Mutating a minibinder against the flagellar brake protein YcgR

The target is the flagellar brake protein YcgR from Paracandidimonas soli.

Target sequence: MSHHDPDLQITAPLEILSVLRSLEERNTLIHLHVPGRQLAIITTVLQIDDGKQTIIIDNASEDDLNNRLLRASSLSMEAQLDRIRILFSVNGVRASMFDGKPALEIPFPDSITRLQRREYYRIDIPLSDTATCAMQLPVQPYTLKLSIRDISCGGLSLLDQDHVLEKSLGTVFDYCTLQLPEQPPLKLSMKVVRAVPEKLANEKVILRVGCAFINISNPARMQLQRYVSQLERKAIARQRGLD

Starting binder sequence: MYLIFLRLFLQAIRIVDEDEDGELTEEEKEELKRHLRRLYRLYRSGIATKEEFKEVIENIREFLLKFPSIGVKVWNIVENMVEVIEFRFGIKLN

Structure prediction before any mutation:
Amino acid sequence: MSHHDPDLQITAPLEILSVLRSLEERNTLIHLHVPGRQLAIITTVLQIDDGKQTIIIDNASEDDLNNRLLRASSLSMEAQLDRIRILFSVNGVRASMFDGKPALEIPFPDSITRLQRREYYRIDIPLSDTATCAMQLPVQPYTLKLSIRDISCGGLSLLDQDHVLEKSLGTVFDYCTLQLPEQPPLKLSMKVVRAVPEKLANEKVILRVGCAFINISNPARMQLQRYVSQLERKAIARQRGLD
Amino acid sequence: MYLIFLRLFLQAIRIVDEDEDGELTEEEKEELKRHLRRLYRLYRSGIATKEEFKEVIENIREFLLKFPSIGVKVWNIVENMVEVIEFRFGIKLN
């Protein structure tokens, strides 16, 4: 029963405060919209007042948008914290100030919904399985083939032993082919979103490259979902001692 | 006025100044900060063209690709700055 999953809805005041402080500390973009209207802005938490149970957020750049927001009875807020989608609503909004500049004040929400999206949760691919990603390099028609370390419905990470991708942060590769165990080849585009060094047990330093899938077709998405679900079930069975 | 863009800019500057992993020389820190300040000034001007934004963002990207740790940290912030720019000016920057 989804109503009884405590990981999805937070109502404890200290947990709500912890989420709000995370949004503030990271300057997380918050998509704010007024339900039932075509009125939306991007904002962020500027200040939290735990004593008054209020939040100061950035206002819109135009006075007309701010005036329309001030007339709203309810606001819906959406943000992302790493792999978690954060959703909450508040009732009412007031004009306020932050550092002598106009801002908006909202009350604490009564609850926050946290959704761990399957697109963001990556699962390790066992070392005994061969999973590779072939990428066409943009400068020359070379195909780079790298092992996949982990995968989700929305992205993967690659083991780049020769540091070929160290300068590829932000680069889009349009003609990638994933070869997953016991699966047909899967063609897609992806963007390099992370590249960090990783030290292996033998002291060798490799580059671990995180990629996000973009513009993925429905057939490819379904194939990924099936494979990721297989990995999830296998990982759960191993954790419980079920082989 | 969008205070979120200023906060993102200052966050990026702070990350560059701290350089936790020691990847940048002082000259490289100043070069990266010059690119970030140019992006901020274009945003503040309210009249920058799509092409001016693309040029500065590409310069930042090319710089950051040279530095595996700090490059990812700063680029994550720049992507948020790009989203704010795209929303404010109704454009797509890729």
């Amino acid at each position: 029963m989804s109503h009884h999953d405590p990981d999805l809805q937070i109502t404890a005041p200290l947990e709500i405060l912890s989420v709000l402080r995370s949004l503030e500390e990271r300057n997380t973009l918050i998509h704010l919209h007024v339900p039932g209207r075509q009125l939306a802005i991007i904002t962020t938490v500027l200040q939290i007042d735990d004593g008054k149970q209020t939040i100061i957020i950035d206002n819109a750049s135009e006075d007309d948008l701010n005036n329309r927001l001030l007339r709203a009875s309810s606001l819906s807020m959406e943000a992302q914290l790493d792999r978690i989608r954060i959703l909450f609503s508040v009732n009412g909004v007031r004009a306020s100030m932050f550092d002598g500049k106009p801002a908006l004040e909202i009350p604490f929400p009564d609850s926050i919904t946290r959704l761990q999206r399957r697109e963001y949760y990556r699962i390790d691919i066992p070392l005994s399985d061969t999973a590779t990603c072939a990428m066409q390099l943009p400068v020359q028609p070379y195909t780079l083939k790298l092992s996949i370390r982990d995968i989700s419905c929305g992205g993967l990470s690659l083991l780049d032993q020769d540091h070929v991708l160290e300068k590829s942060l932000g680069t889009v590769f349009d003609y990638c082919t994933l070869q997953l165990p016991e699966q047909p080849p899967l063609k897609l585009s992806m963007k390099v979103v992370r590249a960090v060094p990783e030290k292996l047990a033998n002291e060798k330093v490799i580059l671990r490259v995180g990629c996000a899938f973009i513009n993925i077709s429905n057939p490819a998405r379904m194939q990924l979902q099936r494979y990721v679900s297989q990995l999830e079930r296998k990982a759960i069975a191993r954790q419980r001692g079920l082989d | 006025m969008y205070l979120i863009f200023l906060r993102l800019f200052l966050q990026a500057i702070r990350i560059v100044d701290e350089d936790e992993d020691g990847e940048l020389t002082e000259e490289e820190k100043e070069e990266l900060k010059r690119h970030l300040r140019r992006l901020y000034r274009l945003y503040r001007s309210g009249i920058a063209t799509k092409e001016e934004f693309k040029e500065v963002i590409e310069n930042i990207r090319e710089f950051l690709l040279k530095f595996p740790s700090i490059g990812v940290k700063v680029w994550n912030i720049v992507e948020n700055m790009v989203e704010v720019i795209e929303f404010r000016f109704g454009i797509k920057l890729n």

All structures and changes in binding described here are computed predictions, and none has been checked by measurement.

The first mutant is E83Q+F87L. In the starting binder, which is the initial baseline, Glu83 hydrogen-bonds to target His31 and lies against Leu29 and Ile42, while Phe87 rests on target Ile41 and Ile42. The pair is computed to be strongly unfavorable, and no reliable bound arrangement emerges. Losing the charge or the aromatic ring could be responsible.

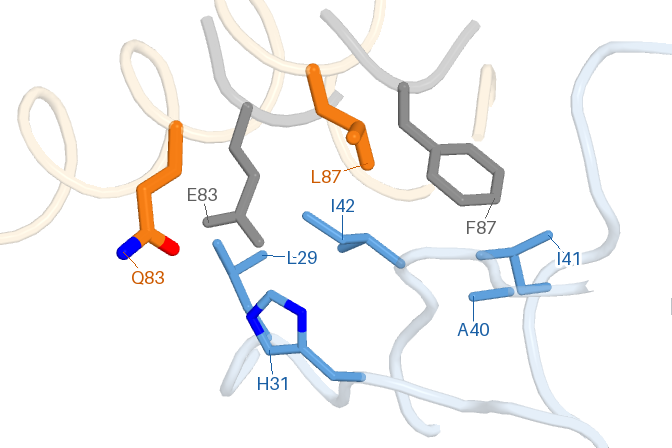
E83Q+F87L near target Leu29, His31, Ile41 and Ile42, with old side chains in gray, new ones in orange and target residues in blue. Throughout, dashed lines are the polar contacts of just the one model drawn; the discussion ignores those that don't recur across predictions.

L65M+E83M replaces the same glutamate along with binder Leu65, which only grazes target Glu166. By the model, this mutant is less likely to bind. Met65 finds no lasting partner, and Met83 keeps only target Leu29. The lost His31 bond and Ile42 contact are plausible causes, although the two mutations cannot be separated.

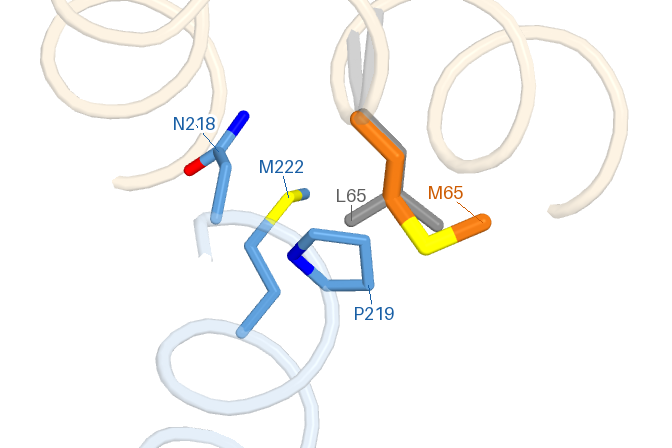
L65M with target Asn218, Pro219 and Met222.

W75Y changes a residue in the binder's fourth helix that has no persistent contact with the target. The computed effect is neutral. The binder shifts, but Tyr75 also stays unengaged, and the baseline is retained.

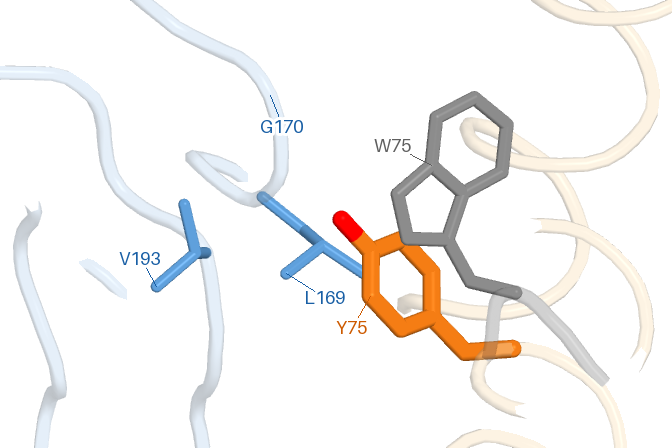
W75Y with target Leu169, Gly170 and Val193.

L3V+L8W alters the binder's first helix, where Leu3 sits against target Leu46 and Asp58 and Leu8 brushes target Asn27 and Leu29. The mutant is far less likely to bind, by the model, which cannot place it with confidence. Valine may be too short, or tryptophan too bulky.

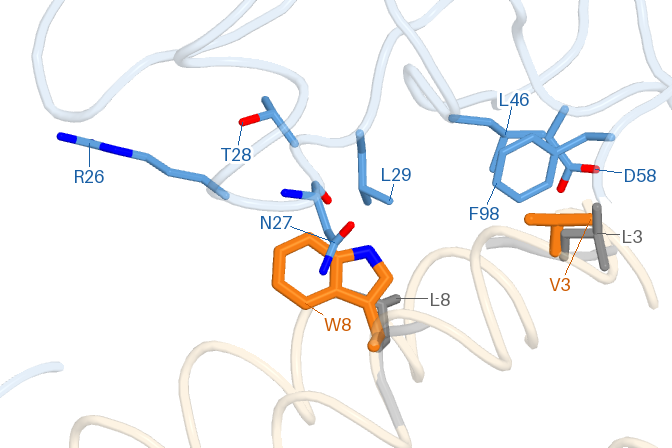
L3V+L8W with target Asn27, Leu29, Leu46 and Asp58.

Q11K+L65R replaces binder Gln11, which hydrogen-bonds to target Asn27, and the peripheral Leu65. This combination is computed to be highly unfavorable. Lys11 preserves the bond, and Arg65 has no stable contact. However, the binder moves, so that its Arg7 loses a hydrogen bond to Asn27 and its Lys92 approaches target Arg149. That loss and the repulsion between like charges may outweigh new contacts from binder Phe87 to target Ala40 and Lys199.

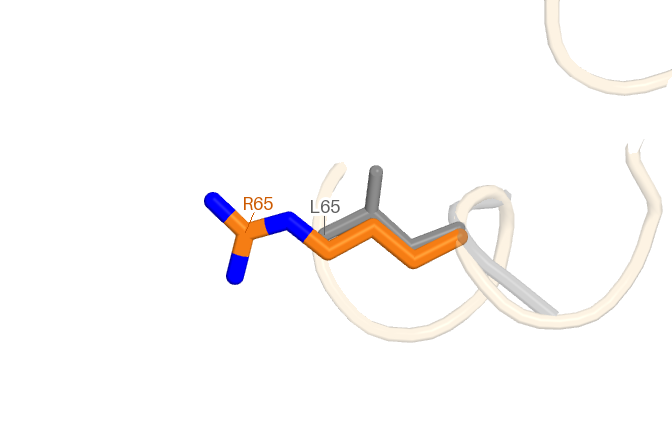
L65R, with no target residue near enough to be drawn.

In I4V+D21E, the outgoing Ile4 touches target Leu29, Thr43 and Thr44 and bonds to Asp58 through its backbone, while Asp21 lies in a binder loop with no regular partner. The result is computed to be favorable, and the mutant becomes the baseline. Val4 gives up Leu29 but keeps the rest, and Glu21 remains unengaged. As the binder resettles, its Tyr2 backbone bonds to target Asp58, its Arg7 leans on Asn27, and its Phe87 reaches Ala40. The smaller valine may let the helix seat better, though it is not tested alone.

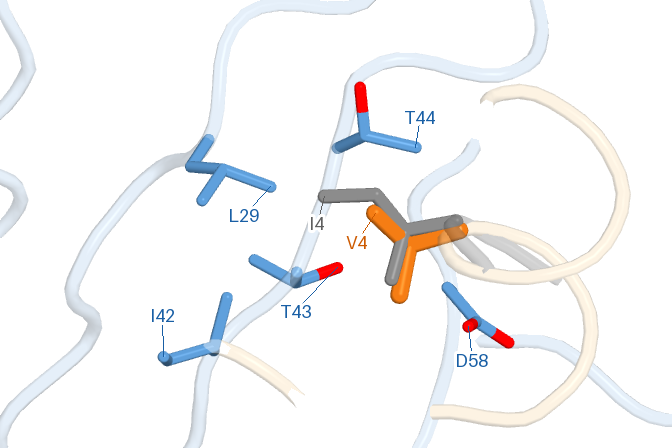
I4V with target Leu29, Thr43, Thr44 and Asp58.

L3H puts a polar ring in place of the leucine that meets target Leu46 and Asp58. By the model, binding becomes less likely. His3 keeps those contacts, adds target Phe98 and hydrogen-bonds to the backbone of Pro102. Binder Val72 also reaches target Val196, while binder Arg7 no longer lies against Asn27. Taking a polar ring out of water into partly hydrophobic surroundings may cost more than the added contacts repay.

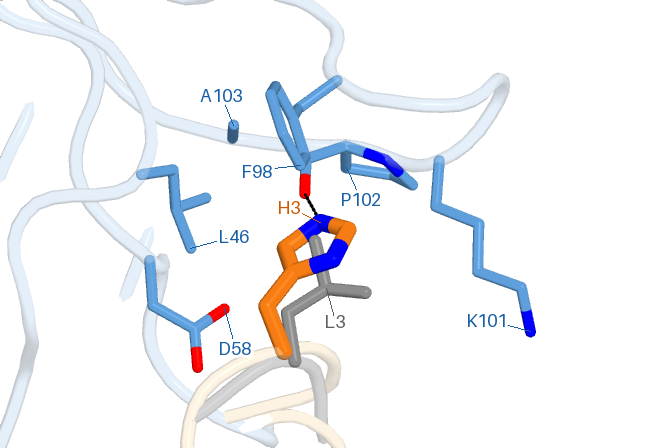
L3H with target Leu46, Asp58, Phe98 and Pro102.

R88H changes a fourth-helix arginine that only skims target Ser61. The mutation is computed to be very unfavorable. The binder shifts, yet His88 makes the same faint contact, so the contacts do not explain the loss.

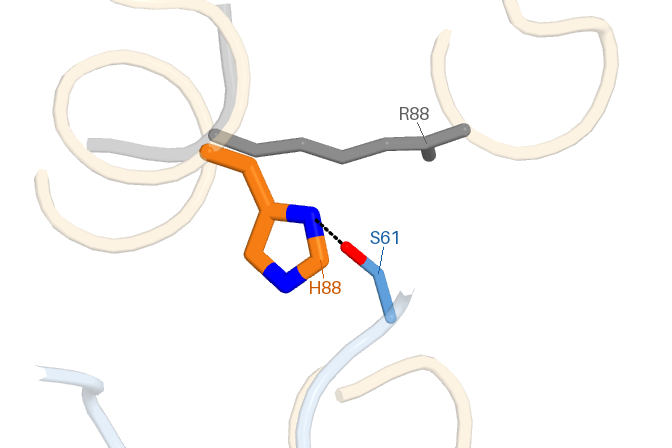
R88H beside target Ser61.

L3F again replaces the leucine next to target Leu46 and Asp58, this time with a nonpolar ring. This mutant is more likely to bind, by the model, and is adopted as the baseline. Phe3 retains the old contacts and extends to target Phe98, Asp99 and Lys101. Binder Tyr2 now rests on Lys101 too, although binder Met1 loses its contact with Ile42 and its backbone bond to Asp58. Since histidine also reaches Phe98, the site appears to reward size combined with hydrophobicity.

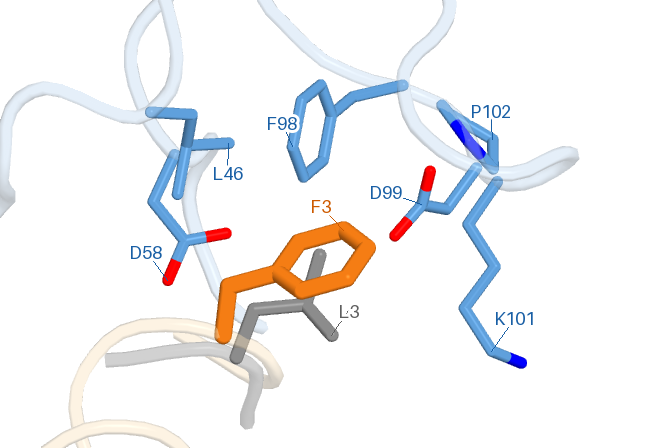
L3F with target Leu46, Asp58, Phe98, Asp99 and Lys101.

Y2H changes the neighboring binder residue, which lies on target Lys101 and bonds to Asp58 through its backbone. The change is computed to be unfavorable. His2 keeps both interactions, and binder Met1 even recovers its earlier ones, so the pattern of contacts offers no explanation. Tyrosine's larger ring may simply cover the lysine's carbon chain better.

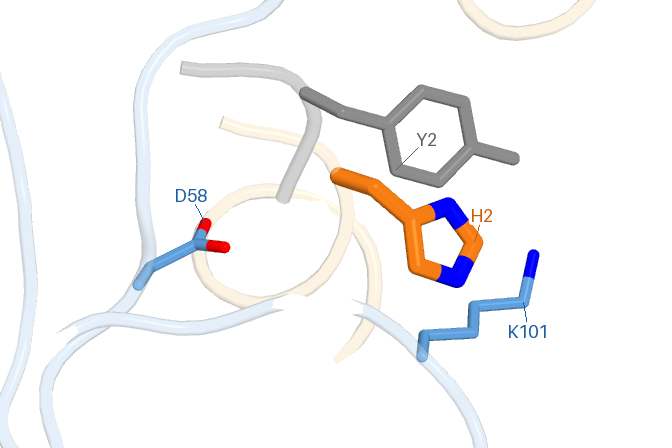
Y2H with target Asp58 and Lys101.

R7M replaces a binder arginine that lies against target Asn27 and Leu46 and hydrogen-bonds to the backbone of Val45 and Leu46. The model rates this mutant less likely to bind. Met7 still touches Asn27 and Leu46 and adds Phe98, but both hydrogen bonds vanish. This part of the target probably needs a donor for its backbone carbonyls, which methionine lacks.

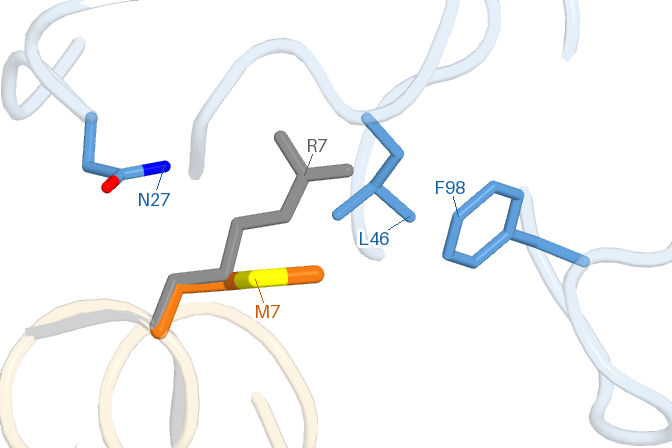
R7M with target Asn27, Leu46 and Phe98.

R88Q substitutes a neutral amide for the arginine at the edge of target Ser61. Predicted binding is essentially unchanged, and the baseline stays. Gln88 is just as marginal, while a shift lets binder Met1 touch Ser61 and make backbone bonds to Asp58 and Asn59. The arginine's charge thus seems dispensable.

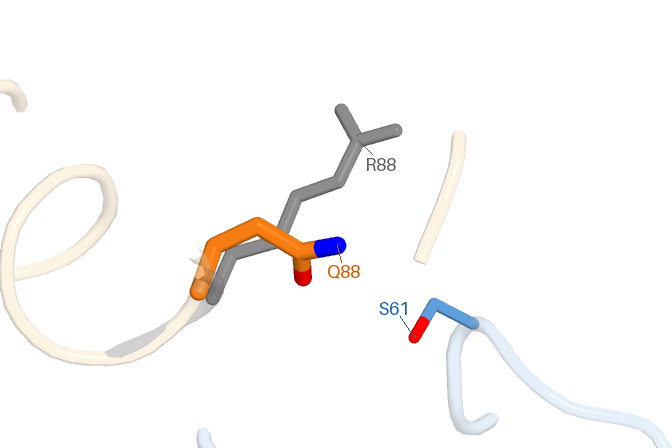
R88Q beside target Ser61.

M1W+R88W replaces that same arginine together with binder Met1, whose backbone bonds to the backbone of target Asn59. The double mutation is computed to be favorable and becomes the baseline. Trp1 keeps that bond, adds a backbone bond to Asp58 and lies over target Ala60 and Ser61. Trp88 covers target Ile41, Ile42, Ala60 and Ser61. The two broad rings probably bury surface that was poorly covered before, but their separate shares are unknown.

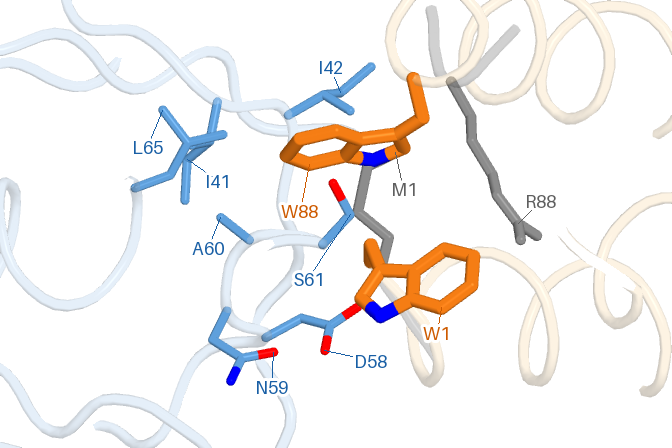
M1W+R88W with target Ile41, Ile42, Asp58, Asn59, Ala60 and Ser61.

W75R puts a charge in place of the binder tryptophan that has no lasting target partner. By the model, the mutant is about as likely to bind as the baseline, and it is not carried forward. Like tyrosine, arginine stays unengaged here, which suggests that the position matters little to the interface.

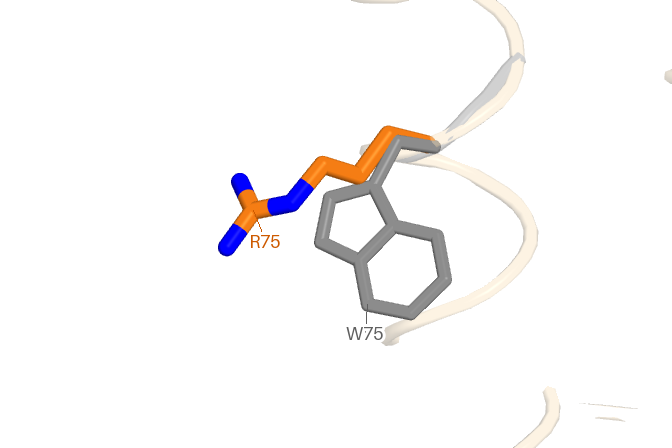
W75R, with no target residue near enough to be drawn.

E83R+F87Y changes the binder glutamate that contacts target Leu29, His31 and Ile42, and the phenylalanine on Ile41 and Ile42. Together they are computed to be unfavorable. Tyr87 holds both isoleucines and adds a hydrogen bond to the backbone of target Ala40, whereas Arg83 keeps only Leu29. As with Met83, the loss of His31 and Ile42 is a likely cause, though a cost from the tyrosine cannot be excluded.

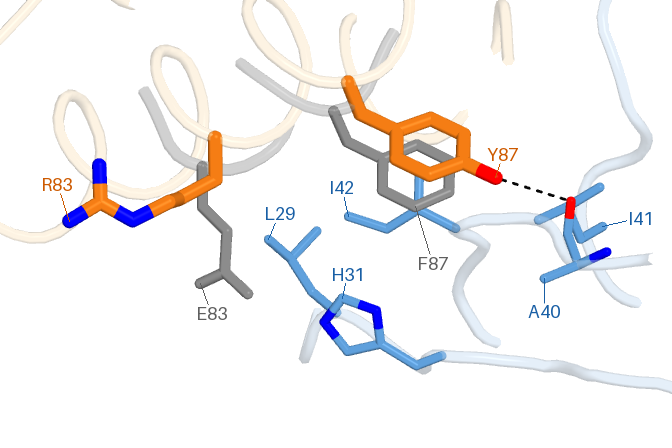
E83R+F87Y with target Leu29, His31, Ala40, Ile41 and Ile42.

R7K exchanges one positive side chain for another at the binder position that touches target Asn27 and Leu46 and bonds to the Val45 and Leu46 backbone. The mutation is computed to be neutral, so arginine remains. Lys7 loses Leu46 but hydrogen-bonds to Asn27 and the Val45 backbone. Set beside methionine, this supports the need for a positively charged donor.

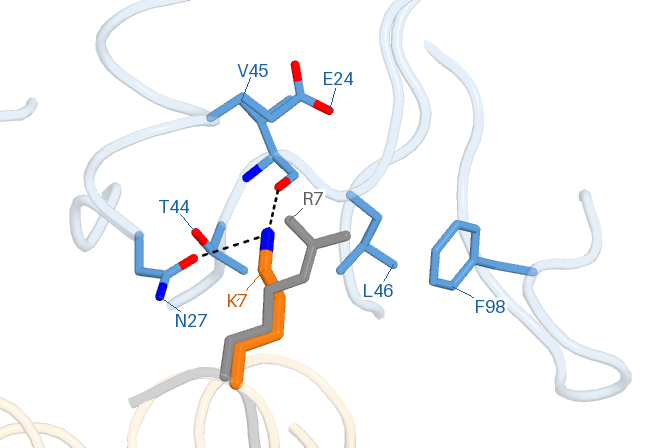
R7K with target Asn27, Val45 and Leu46.

The best design overall carries M1W+L3F+I4V+D21E+R88W. By the model, it is far more likely to bind than the starting binder, and its interface is predicted with confidence.

Final binder sequence: WYFVFLRLFLQAIRIVDEDEEGELTEEEKEELKRHLRRLYRLYRSGIATKEEFKEVIENIREFLLKFPSIGVKVWNIVENMVEVIEFWFGIKLN

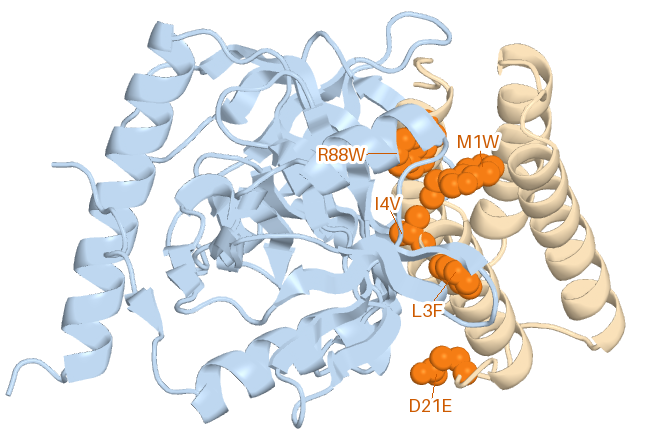
The final complex, with the target in pale blue, the binder in pale orange and the side chains that differ from the start as orange spheres.

The predictions favor a binder that grips this target with its first and fourth helices. At the amino terminus, the backbone of binder residues 1 to 4 bonds to target Asp58. Position 3 suits a large hydrophobic ring against target Leu46 and Phe98, position 2 prefers tyrosine to histidine over Lys101, and position 4 accommodates a compact valine by Thr44. Position 7 needs arginine or lysine to bond to the target backbone around Val45, with binder Gln11 bonding to Asn27 nearby.

On the binder's fourth helix, the predictions favor keeping Glu83 opposite target His31 and Phe87 on Ile41 and Ile42, although neither is changed alone. Binder Asn80 and Val84 cover target Leu29. Tryptophans at positions 1 and 88, tested as a pair, extend the interface over target Ala60 and Ser61, while position 75 tolerates quite different side chains.

The changes to avoid, by the model, are histidine at positions 2, 3 or 88, removal of the donor at 7, and the tested pairs that replace Glu83, as well as L3V+L8W and Q11K+L65R. Added contacts alone do not ensure better predicted binding, particularly when an existing hydrogen bond is given up to gain them.